# An antibody Fv against the copper chaperone CopZ

The starting design is an antibody Fv that sits with both its heavy chain (HC) and its light chain (LC) against a loop and the adjoining helix of CopZ, a copper chaperone from Ornithinibacillus. All structures and binding outcomes here are computed from models rather than measured.

Target sequence: MEQTISLEIKGMHCPNCPAKIERSLTKLDGVSKVEVYYEEENGFVTFDPSKVDVVHIINRISKLGFDATTKVTNQA

Starting design: VH: EVQLLESGPGLVKPSQTLSLTCTVSGGSISDSYYNWSWIRQHPGKGLEWIGYIDYRGSTNYNPSLKSRVAMSVDTSKNQFSLTLSSVTAADTAVYYCARGHADGHNFLIWGQGTLVTVSS VL: DIQMTQSPSSLSASVGDRVTIACRASQSVSIILNWYQQKPGKAPKLLIYAAQFLWSGVPSRFSGSGSGTDFTLTISSVRPEDFATYFCQQGYSDVLTFGQGTKVDIK

In silico complex, binder last:
């Protein structure tokens, strides 16, 4: 069963930052959709929690040099 | 439905080697999404992580047990195993196997547990 | 090793009470903090992963919060089936550790 989470993403100071994040996260097995918004400083990730942990998603963004914070999003 | 089941002797004498096997059904031990753990719970005490192994045989052991622990995986039997050498009464515990994410952060699915008593 | 300390070690509650369990890490574990429920004679069962996200099938009366060193598990209105022992567990370090457990008993 897939789950969608909302992320606050700080440190995006370049026009290509959203695309960099989206490309990196979609390479993770279990991630089906990624939407990152520059002006809103946020993103949404849809994934299978049995295959990929929220922690892995956050760490991947951090490795790219950005700071992601999670909010509870429970999509039925 | 994925299920994990521990098997092995329930009684082990001091100084001998404890050997346990976890059989995975309803899923594949070769899935790269997961690591496979052993965790134990002493009577009246908390939980202690022993180690995890992936399908390639790459291991990470609790340093407190590292000198006595070995884990292995048999993908053809869909099983992974634990040996703990030179046991004492302090090793008496319920032993659980568990599946976690490949990153090694958690324990998603647990077996029912098996009691191993170390006694003369 | 990162030490995980739960408080209280035990508590008594009546059905319908709000129950709060704290977990403190000896150093930051970011959000890499999980909560498990264990009933007598049973294996632990995952409730919450990554500090705040409910695992599949976990009732919404359970919630988790916190980051860094201080974490909380809350049961908004405790039910008879919630009387159990709860463990926190950090996955931040290469050595995974659990809290000592919190037993929730009926009053």
């Amino acid at each position: 069963m897939e789950q969608t989470i909302s992320l606050e993403i700080k440190g995006m100071h370049c026009p290509n930052c959203p695309a960099k994040i989206e490309r990196s996260l979609t390479k993770l097995d279990g991630v089906s959709k990624v939407e990152v918004y520059y002006e809103e400083e946020n993103g949404f990730v849809t994934f299978d929690p049995s295959k990929v942990d929220v922690v892995h998603i956050i760490n991947r963004i951090s490795k790219l040099g950005f700071d992601a914070t999670t909010k509870v999003t429970n999509q039925a | 439905e994925v299920q994990l089941l521990e098997s092995g002797p329930g009684l082990v004498k001091p100084s001998q080697t404890l050997s346990l096997t976890c059989t995975v059904s309803g899923g594949s031990i070769s899935d790269s999404y997961y690591n496979w753990s052993w965790i134990r719970q002493h009577p009246g005490k908390g939980l202690e992580w022993i180690g995890y192994i992936d399908y390639r045989g790459s291991t990470n052991y609790n340093p407190s047990l590292k000198s006595r622990v070995a884990m292995s995986v048999d993908t053809s039997k869909n099983q992974f195993s634990l040996t703990l050498s030179s046991v004492t009464a302090a090793d008496t515990a319920v032993y659980y196997c568990a599946r976690g994410h490949a990153d090694g952060h958690n324990f998603l699915i647990w077996g029912q547990g098996t009691l191993v008593t170390v006694s003369s | 090793d990162i030490q995980m300390t739960q408080s209280p070690s035990s508590l008594s509650a009546s059905v319908g009470d709000r129950v709060t369990i704290a977990c403190r890490a000896s150093q930051s574990v970011s959000i890499i903090l999980n909560w498990y429920q264990q009933k007598p004679g049973k294996a632990p069962k995952l409730l919450i992963y990554a500090a705040q996200f409910l695992w599949s099938g976990v009732p919404s009366r359970f919630s988790g919060s916190g980051s860094g060193t201080d974490f909380t598990l809350t049961i908004s209105s405790v039910r008879p089936e919630d009387f159990a022992t709860y463990f926190c567990q950090q996955g931040y370090s290469d050595v995974l550790t659990f809290g000592q457990g919190t037993k929730v008993d009926i009053k």

Binder residues carry HC or LC, and unprefixed residues belong to the target. Numbering runs sequentially along each chain and follows no antibody scheme.

In CDR-H1, HC Y33 rests on D29 and HC Y34 hydrogen-bonds to the S50 backbone. In CDR-H3, HC H101 bonds to the P49 backbone, HC D103 to H56 and HC N106 to D53. LC I31 and LC I32 cover V55 on the helix, and LC A50 meets V54. The framework residue LC Y49 bonds to Q3, while in CDR-L2, LC Q52 bonds to T70, LC F53 lies across I5, V54 and T70, and LC W55 covers P49 and S50.

## LC I31H

As a result of LC I31H, much predicted affinity is lost relative to the start. The CDR-L1 isoleucine makes a nonpolar contact with V55, and with histidine the Fv cannot be placed reliably. A polar ring is probably a poor partner for the valine's methyl groups.

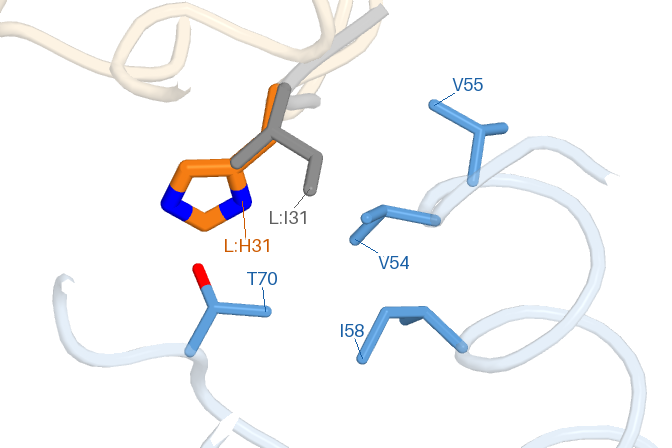
LC I31H is laid onto the earlier pose near V54, V55, I58 and T70, with the old side chain gray, the new one orange and target residues blue. Throughout, dashed lines are the polar contacts of just the one model drawn; some don't hold up in repeat predictions, and the text doesn't count them.

## HC N106Y

Under HC N106Y, predicted affinity moves sharply downward. The asparagine hydrogen-bonds to D53, and the variant has no dependable pose. Tyrosine can also donate a hydrogen bond, but it is probably too long and bulky to do so from the same spot.

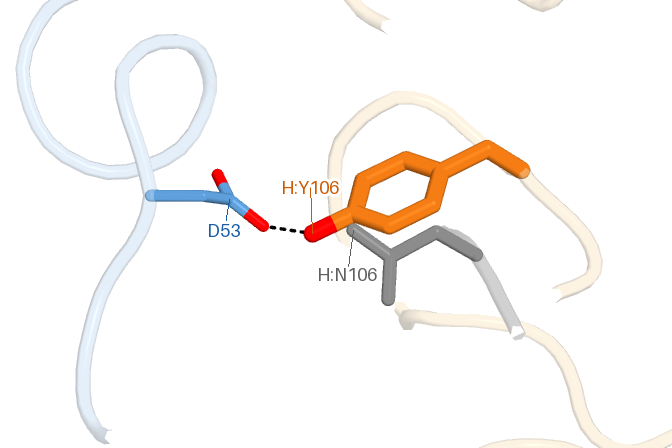
HC N106Y is shown with D53.

## LC A50Y

The binder bearing LC A50Y is predicted to engage the target far less tightly than the running best, still the starting design. The CDR-L2 alanine sits against V54, and no convincing complex emerges with tyrosine. A large ring likely has no room so close to the helix.

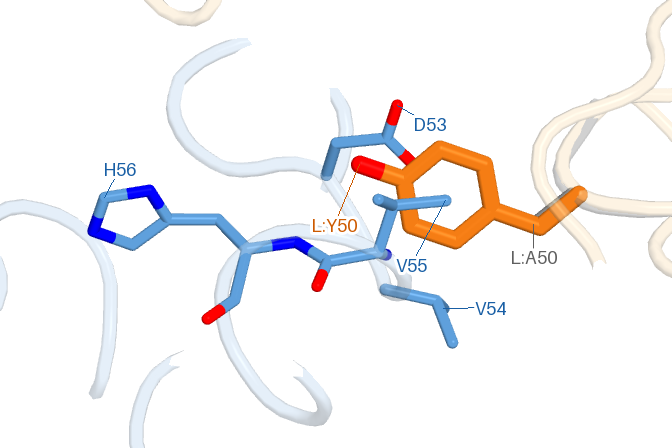
LC A50Y is laid onto the earlier pose beside D53, V54, V55 and H56.

## HC Y33D

As a result of HC Y33D, a large amount of predicted affinity is gained, and this variant becomes the running best. A tyrosine resting on D29 gives way to an aspartate close to that same acidic loop residue. Like charges should repel, so the contacts do not explain the gain.

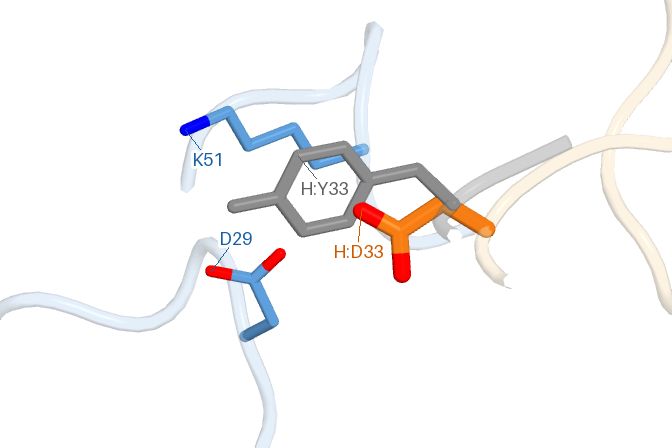
HC Y33D is shown with D29 and K51.

## LC I32T

Under LC I32T, computed affinity moves upward, and the swap is carried forward. Threonine keeps the isoleucine's contact with V55, and elsewhere HC H101 now reaches K51. Threonine is branched like isoleucine but shorter, so it may cover the valine while letting the Fv settle more comfortably.

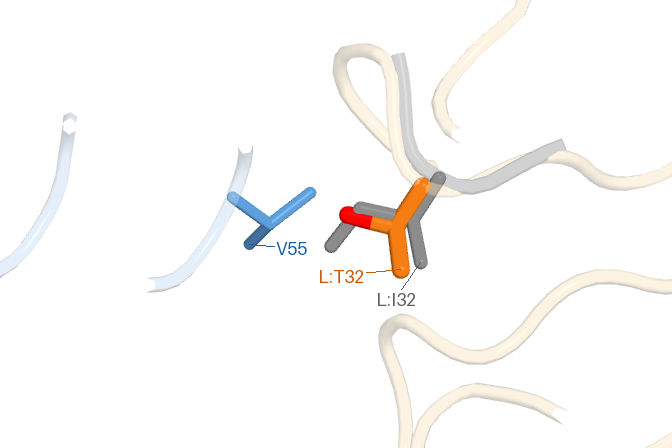
LC I32T is shown with V55.

## HC D103H

The binder bearing HC D103H is expected to engage the target about as tightly as the running best does, and the swap is not kept. In the running best, the aspartate lies near the negative charge of D53, whereas histidine leans on H56. Trading a likely repulsion for a contact looks helpful, yet makes no clear difference here.

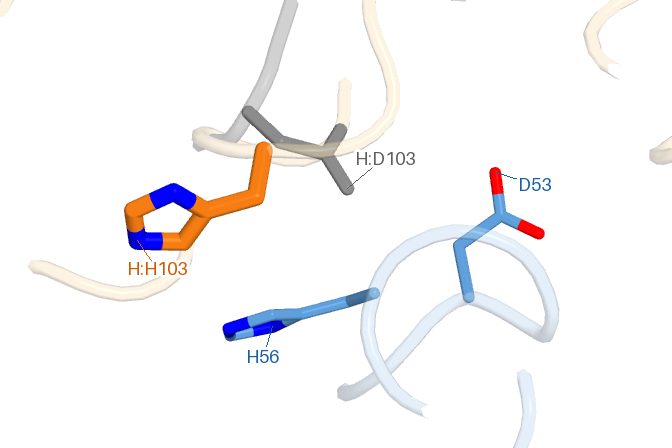
HC D103H is shown with D53 and H56.

## LC T32Y

As a result of LC T32Y, a great deal of modelled affinity is lost. Both residues touch V55, so the contacts give no clear cause. Together with threonine's advantage over isoleucine, the result suggests that this position prefers a compact side chain.

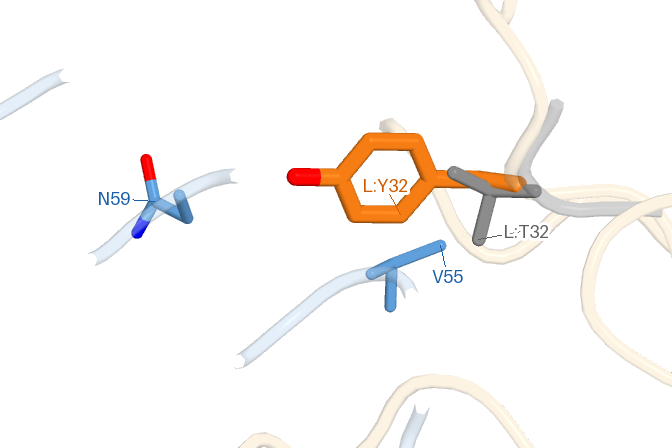
LC T32Y is shown with V55 and N59.

## LC A50D

Under LC A50D, predicted affinity falls steeply. A carboxylate replaces the methyl group against V54, and the Fv's placement becomes uncertain. In this design the charge may be hard to accommodate, since D53 is next to V54 and already has the acidic HC D103 nearby.

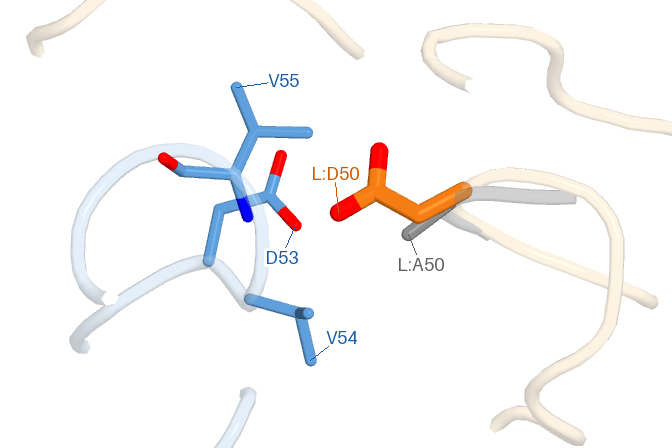
LC A50D is laid onto the earlier pose beside D53, V54 and V55.

## HC H105I

The binder bearing HC H105I is predicted to hold the target less tightly than the running best does. The CDR-H3 histidine touches V55. Isoleucine touches both V55 and D53, and HC H101 picks up H56. The added contact may come at a cost, because a hydrocarbon can screen D53 from water without offering it a hydrogen bond.

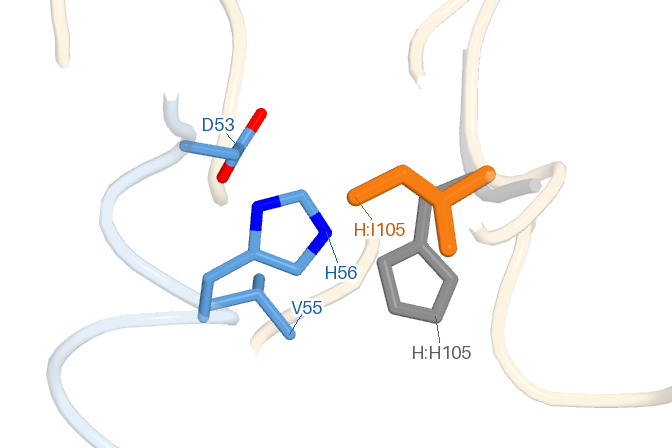
HC H105I is shown with D53, V55 and H56.

## HC D33Y/G104S and LC T32I

As a result of HC D33Y/G104S and LC T32I, predicted affinity drops heavily. HC Y33 bonds to D29 and lies against it and K51. HC S104 bonds to D53, where glycine has no stable contact. LC I32 still meets V55, but HC H105 and LC I31 both lose it.

This variant undoes both swaps kept so far, which plausibly accounts for the loss. The serine's own effect cannot be separated out.

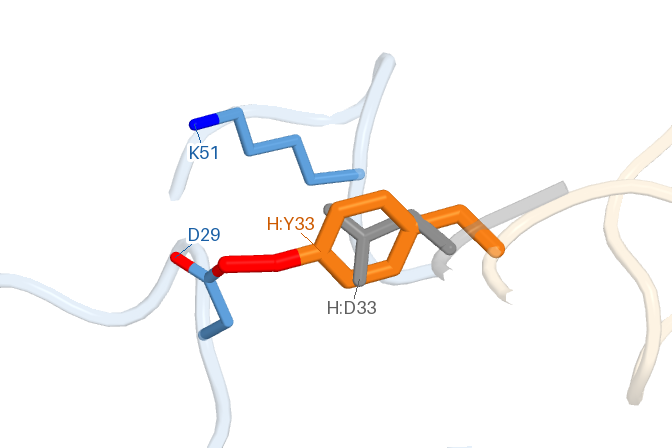
HC D33Y is shown with D29 and K51.

## HC N106H

Under HC N106H, computed affinity moves far downward. Histidine preserves the hydrogen bond to D53 and presses against that residue. HC H101 gains bonds to the K51 and V52 backbone, while HC H105 leaves V55. As with tyrosine here, a ring may be too bulky, shifting CDR-H3 in a way the new bonds do not repay.

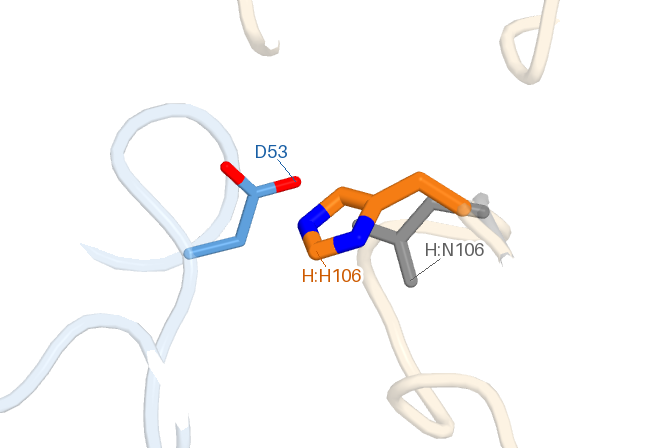
HC N106H is shown with D53.

## HC Y34R and LC Y49T/S56Y

The binder bearing HC Y34R and LC Y49T/S56Y is expected to engage the target much less tightly than the running best does. Before the swaps, HC Y34 bonds to the S50 backbone, LC Y49 bonds to Q3 and covers P49 and V54, and LC S56 only grazes M1. Afterward there is no trustworthy pose. Losing the tyrosines, each of which combines packing with a hydrogen bond, is a likely cause, though no swap is isolated.

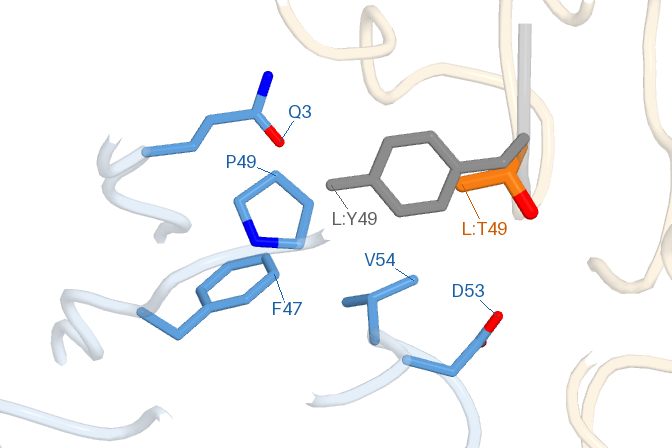
LC Y49T is shown with Q3, F47, P49, D53 and V54.

## HC H101L/D103H and LC A50D

As a result of HC H101L/D103H and LC A50D, predicted affinity is gained, and all three swaps enter the running best. HC L101 gives up the histidine's bond to the P49 backbone but still lies along K51, V52 and D53. HC H103 rests on H56, and its position no longer puts a negative charge beside D53.

LC D50 lies against D53, V54 and V55 and, despite the like charge of D53, hydrogen-bonds to the backbone of both valines. Backbone NH groups at the start of a helix are natural partners for a carboxylate. Elsewhere HC L108 gains S50, while HC Y34 stops packing against S50, HC H105 against V55 and LC Y49 against V54.

Alone, LC A50D is strongly unfavorable and HC D103H is neutral, so context appears to matter. Removing one acid near D53 may make another tolerable, though HC H101L could also contribute.

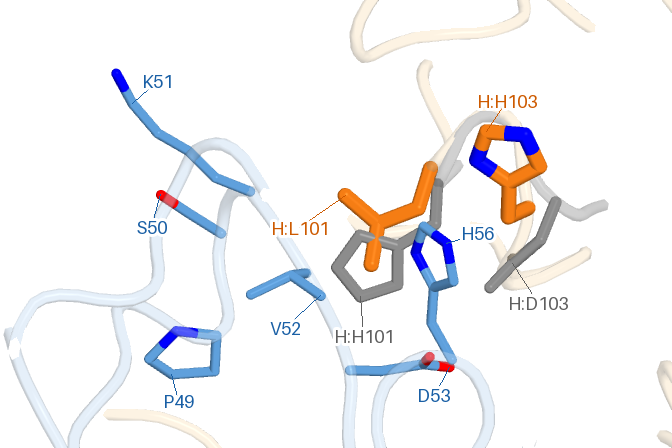
HC H101L/D103H is shown with P49, S50, K51, V52, D53 and H56.

## HC G100A/G104S and LC S56G

Under HC G100A/G104S and LC S56G, modelled affinity rises, and this variant becomes the running best. Where glycine only brushes D53, HC S104 hydrogen-bonds to it and touches V55. HC H103 extends to V55 and N59, bonding to the latter. Neither residue at HC position 100 holds a lasting contact, and LC G56 drops the faint touch on M1.

The serine hydroxyl suits a carboxylate, and replacing glycines may steady CDR-H3. Still, HC G104S also appears in an earlier losing combination, so the credit belongs to the set.

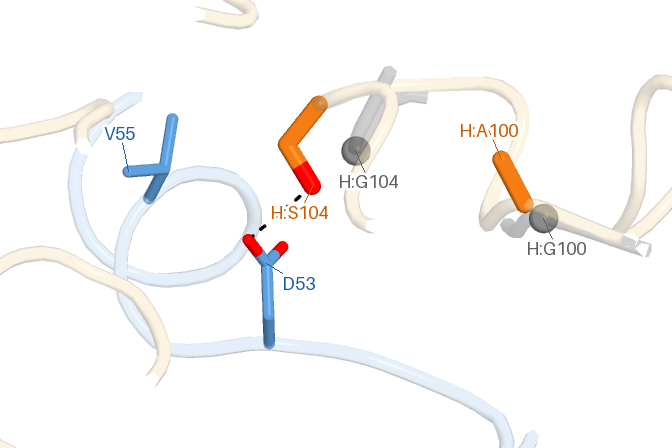
HC G100A/G104S is shown with D53 and V55.

## LC I31Y/Y49N/L54A

The binder bearing LC I31Y/Y49N/L54A is predicted to engage the target far less tightly than the running best does. In the running best, LC I31 covers V55, LC Y49 bonds to Q3 and lies over P49 and D53, and LC L54 makes a backbone hydrogen bond with Q3. The variant settles into no clear pose. A backbone bond could survive a side-chain swap, so suspicion falls on the new ring beside V55 and the lost ring beside Q3, both of which echo earlier losses.

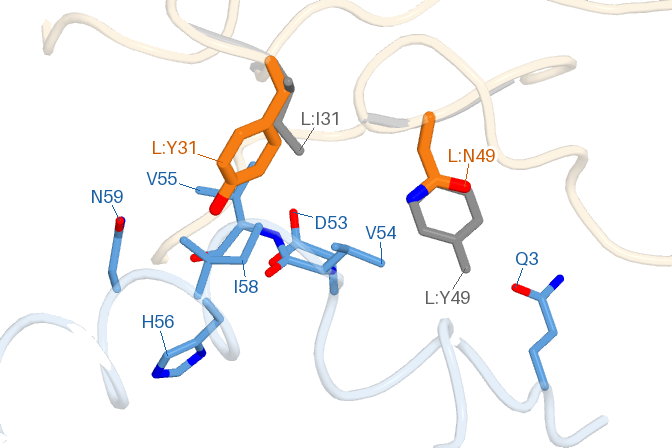
LC I31Y/Y49N is laid onto the earlier pose near Q3, D53, V54, V55, H56, I58 and N59.

## HC L101G

As a result of HC L101G, much of the computed affinity is lost. Leucine spans K51, V52 and D53, and without it the complex is poorly defined. Glycine removes that packing surface and probably loosens CDR-H3 as well.

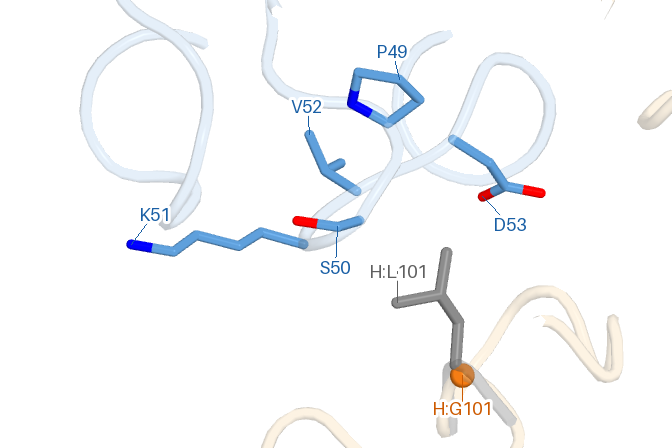
HC L101G is laid onto the earlier pose beside P49, S50, K51, V52 and D53.

## HC H103Y and LC T32E/D50A

Under HC H103Y and LC T32E/D50A, predicted affinity moves sharply downward. HC Y103 keeps the histidine's contacts with V55, H56 and N59, and LC E32 still meets V55. LC A50, however, only skims D53, V54 and V55, and the backbone bonds vanish. Elsewhere HC S104 shifts its packing from V55 to D53, HC N106 regains its bond to D53, and HC D33 stops resting on D29.

The lost backbone bonds and a charged glutamate against a valine are both plausible causes, and this variant cannot tell them apart.

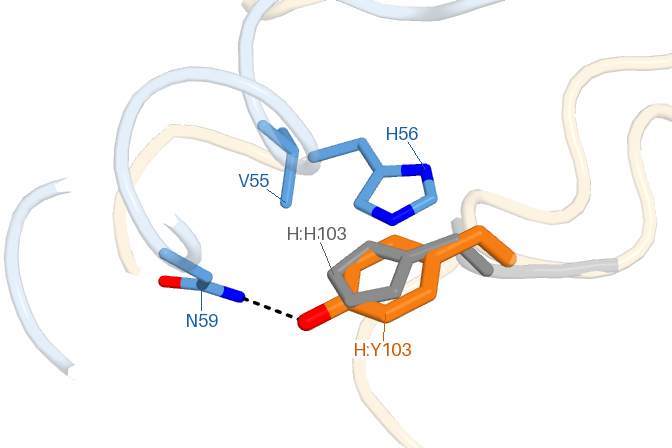
HC H103Y is shown with V55, H56 and N59.

## The final design

The overall best carries HC Y33D/G100A/H101L/D103H/G104S and LC I32T/A50D/S56G. It is predicted to bind far more tightly than the start, and its interface is modelled with confidence.

Final design: VH: EVQLLESGPGLVKPSQTLSLTCTVSGGSISDSDYNWSWIRQHPGKGLEWIGYIDYRGSTNYNPSLKSRVAMSVDTSKNQFSLTLSSVTAADTAVYYCARALAHSHNFLIWGQGTLVTVSS VL: DIQMTQSPSSLSASVGDRVTIACRASQSVSITLNWYQQKPGKAPKLLIYDAQFLWGGVPSRFSGSGSGTDFTLTISSVRPEDFATYFCQQGYSDVLTFGQGTKVDIK

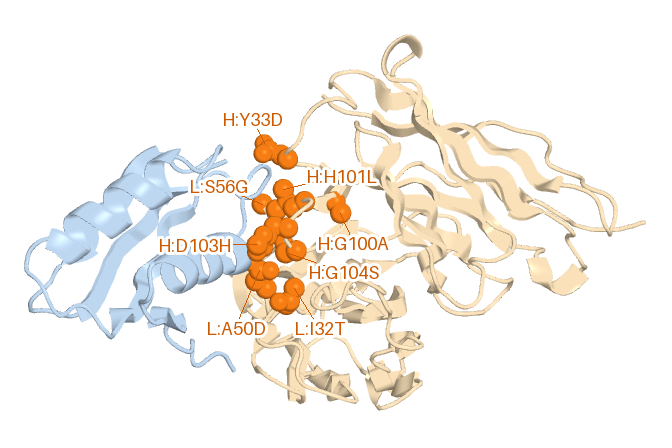
The whole final complex is shown with the target pale blue, the binder pale orange and the side chains that differ from the start as orange spheres.

## What this target wants from a binder

The predictions favor a binder centered on D53, V54 and V55, where the loop runs into the helix. Around V55 they prefer branched side chains without rings: isoleucine at LC 31 and the smaller threonine at LC 32. Aspartate at LC 50 can bond to the helix backbone, but it is favored only in designs that also carry HC H101L/D103H.

In CDR-H3, the favored arrangement has a substantial side chain such as leucine at HC 101 along the loop, histidine at HC 103 toward H56 and N59, and a small donor, serine, at HC 104 beside D53. All of these arrive in combinations. Aspartate is strongly preferred to tyrosine at HC 33, for reasons the contacts leave open. The aromatic residues HC Y34, LC Y49, LC F53 and LC W55 line the rest of the site, although the last two are never varied.

The predictions argue against rings at LC 31, LC 32, LC 50 and HC 106, glycine at HC 101, isoleucine at HC 105, and combinations that shrink LC Y49. Added contacts alone are a poor guide, since several variants gain them while losing predicted affinity.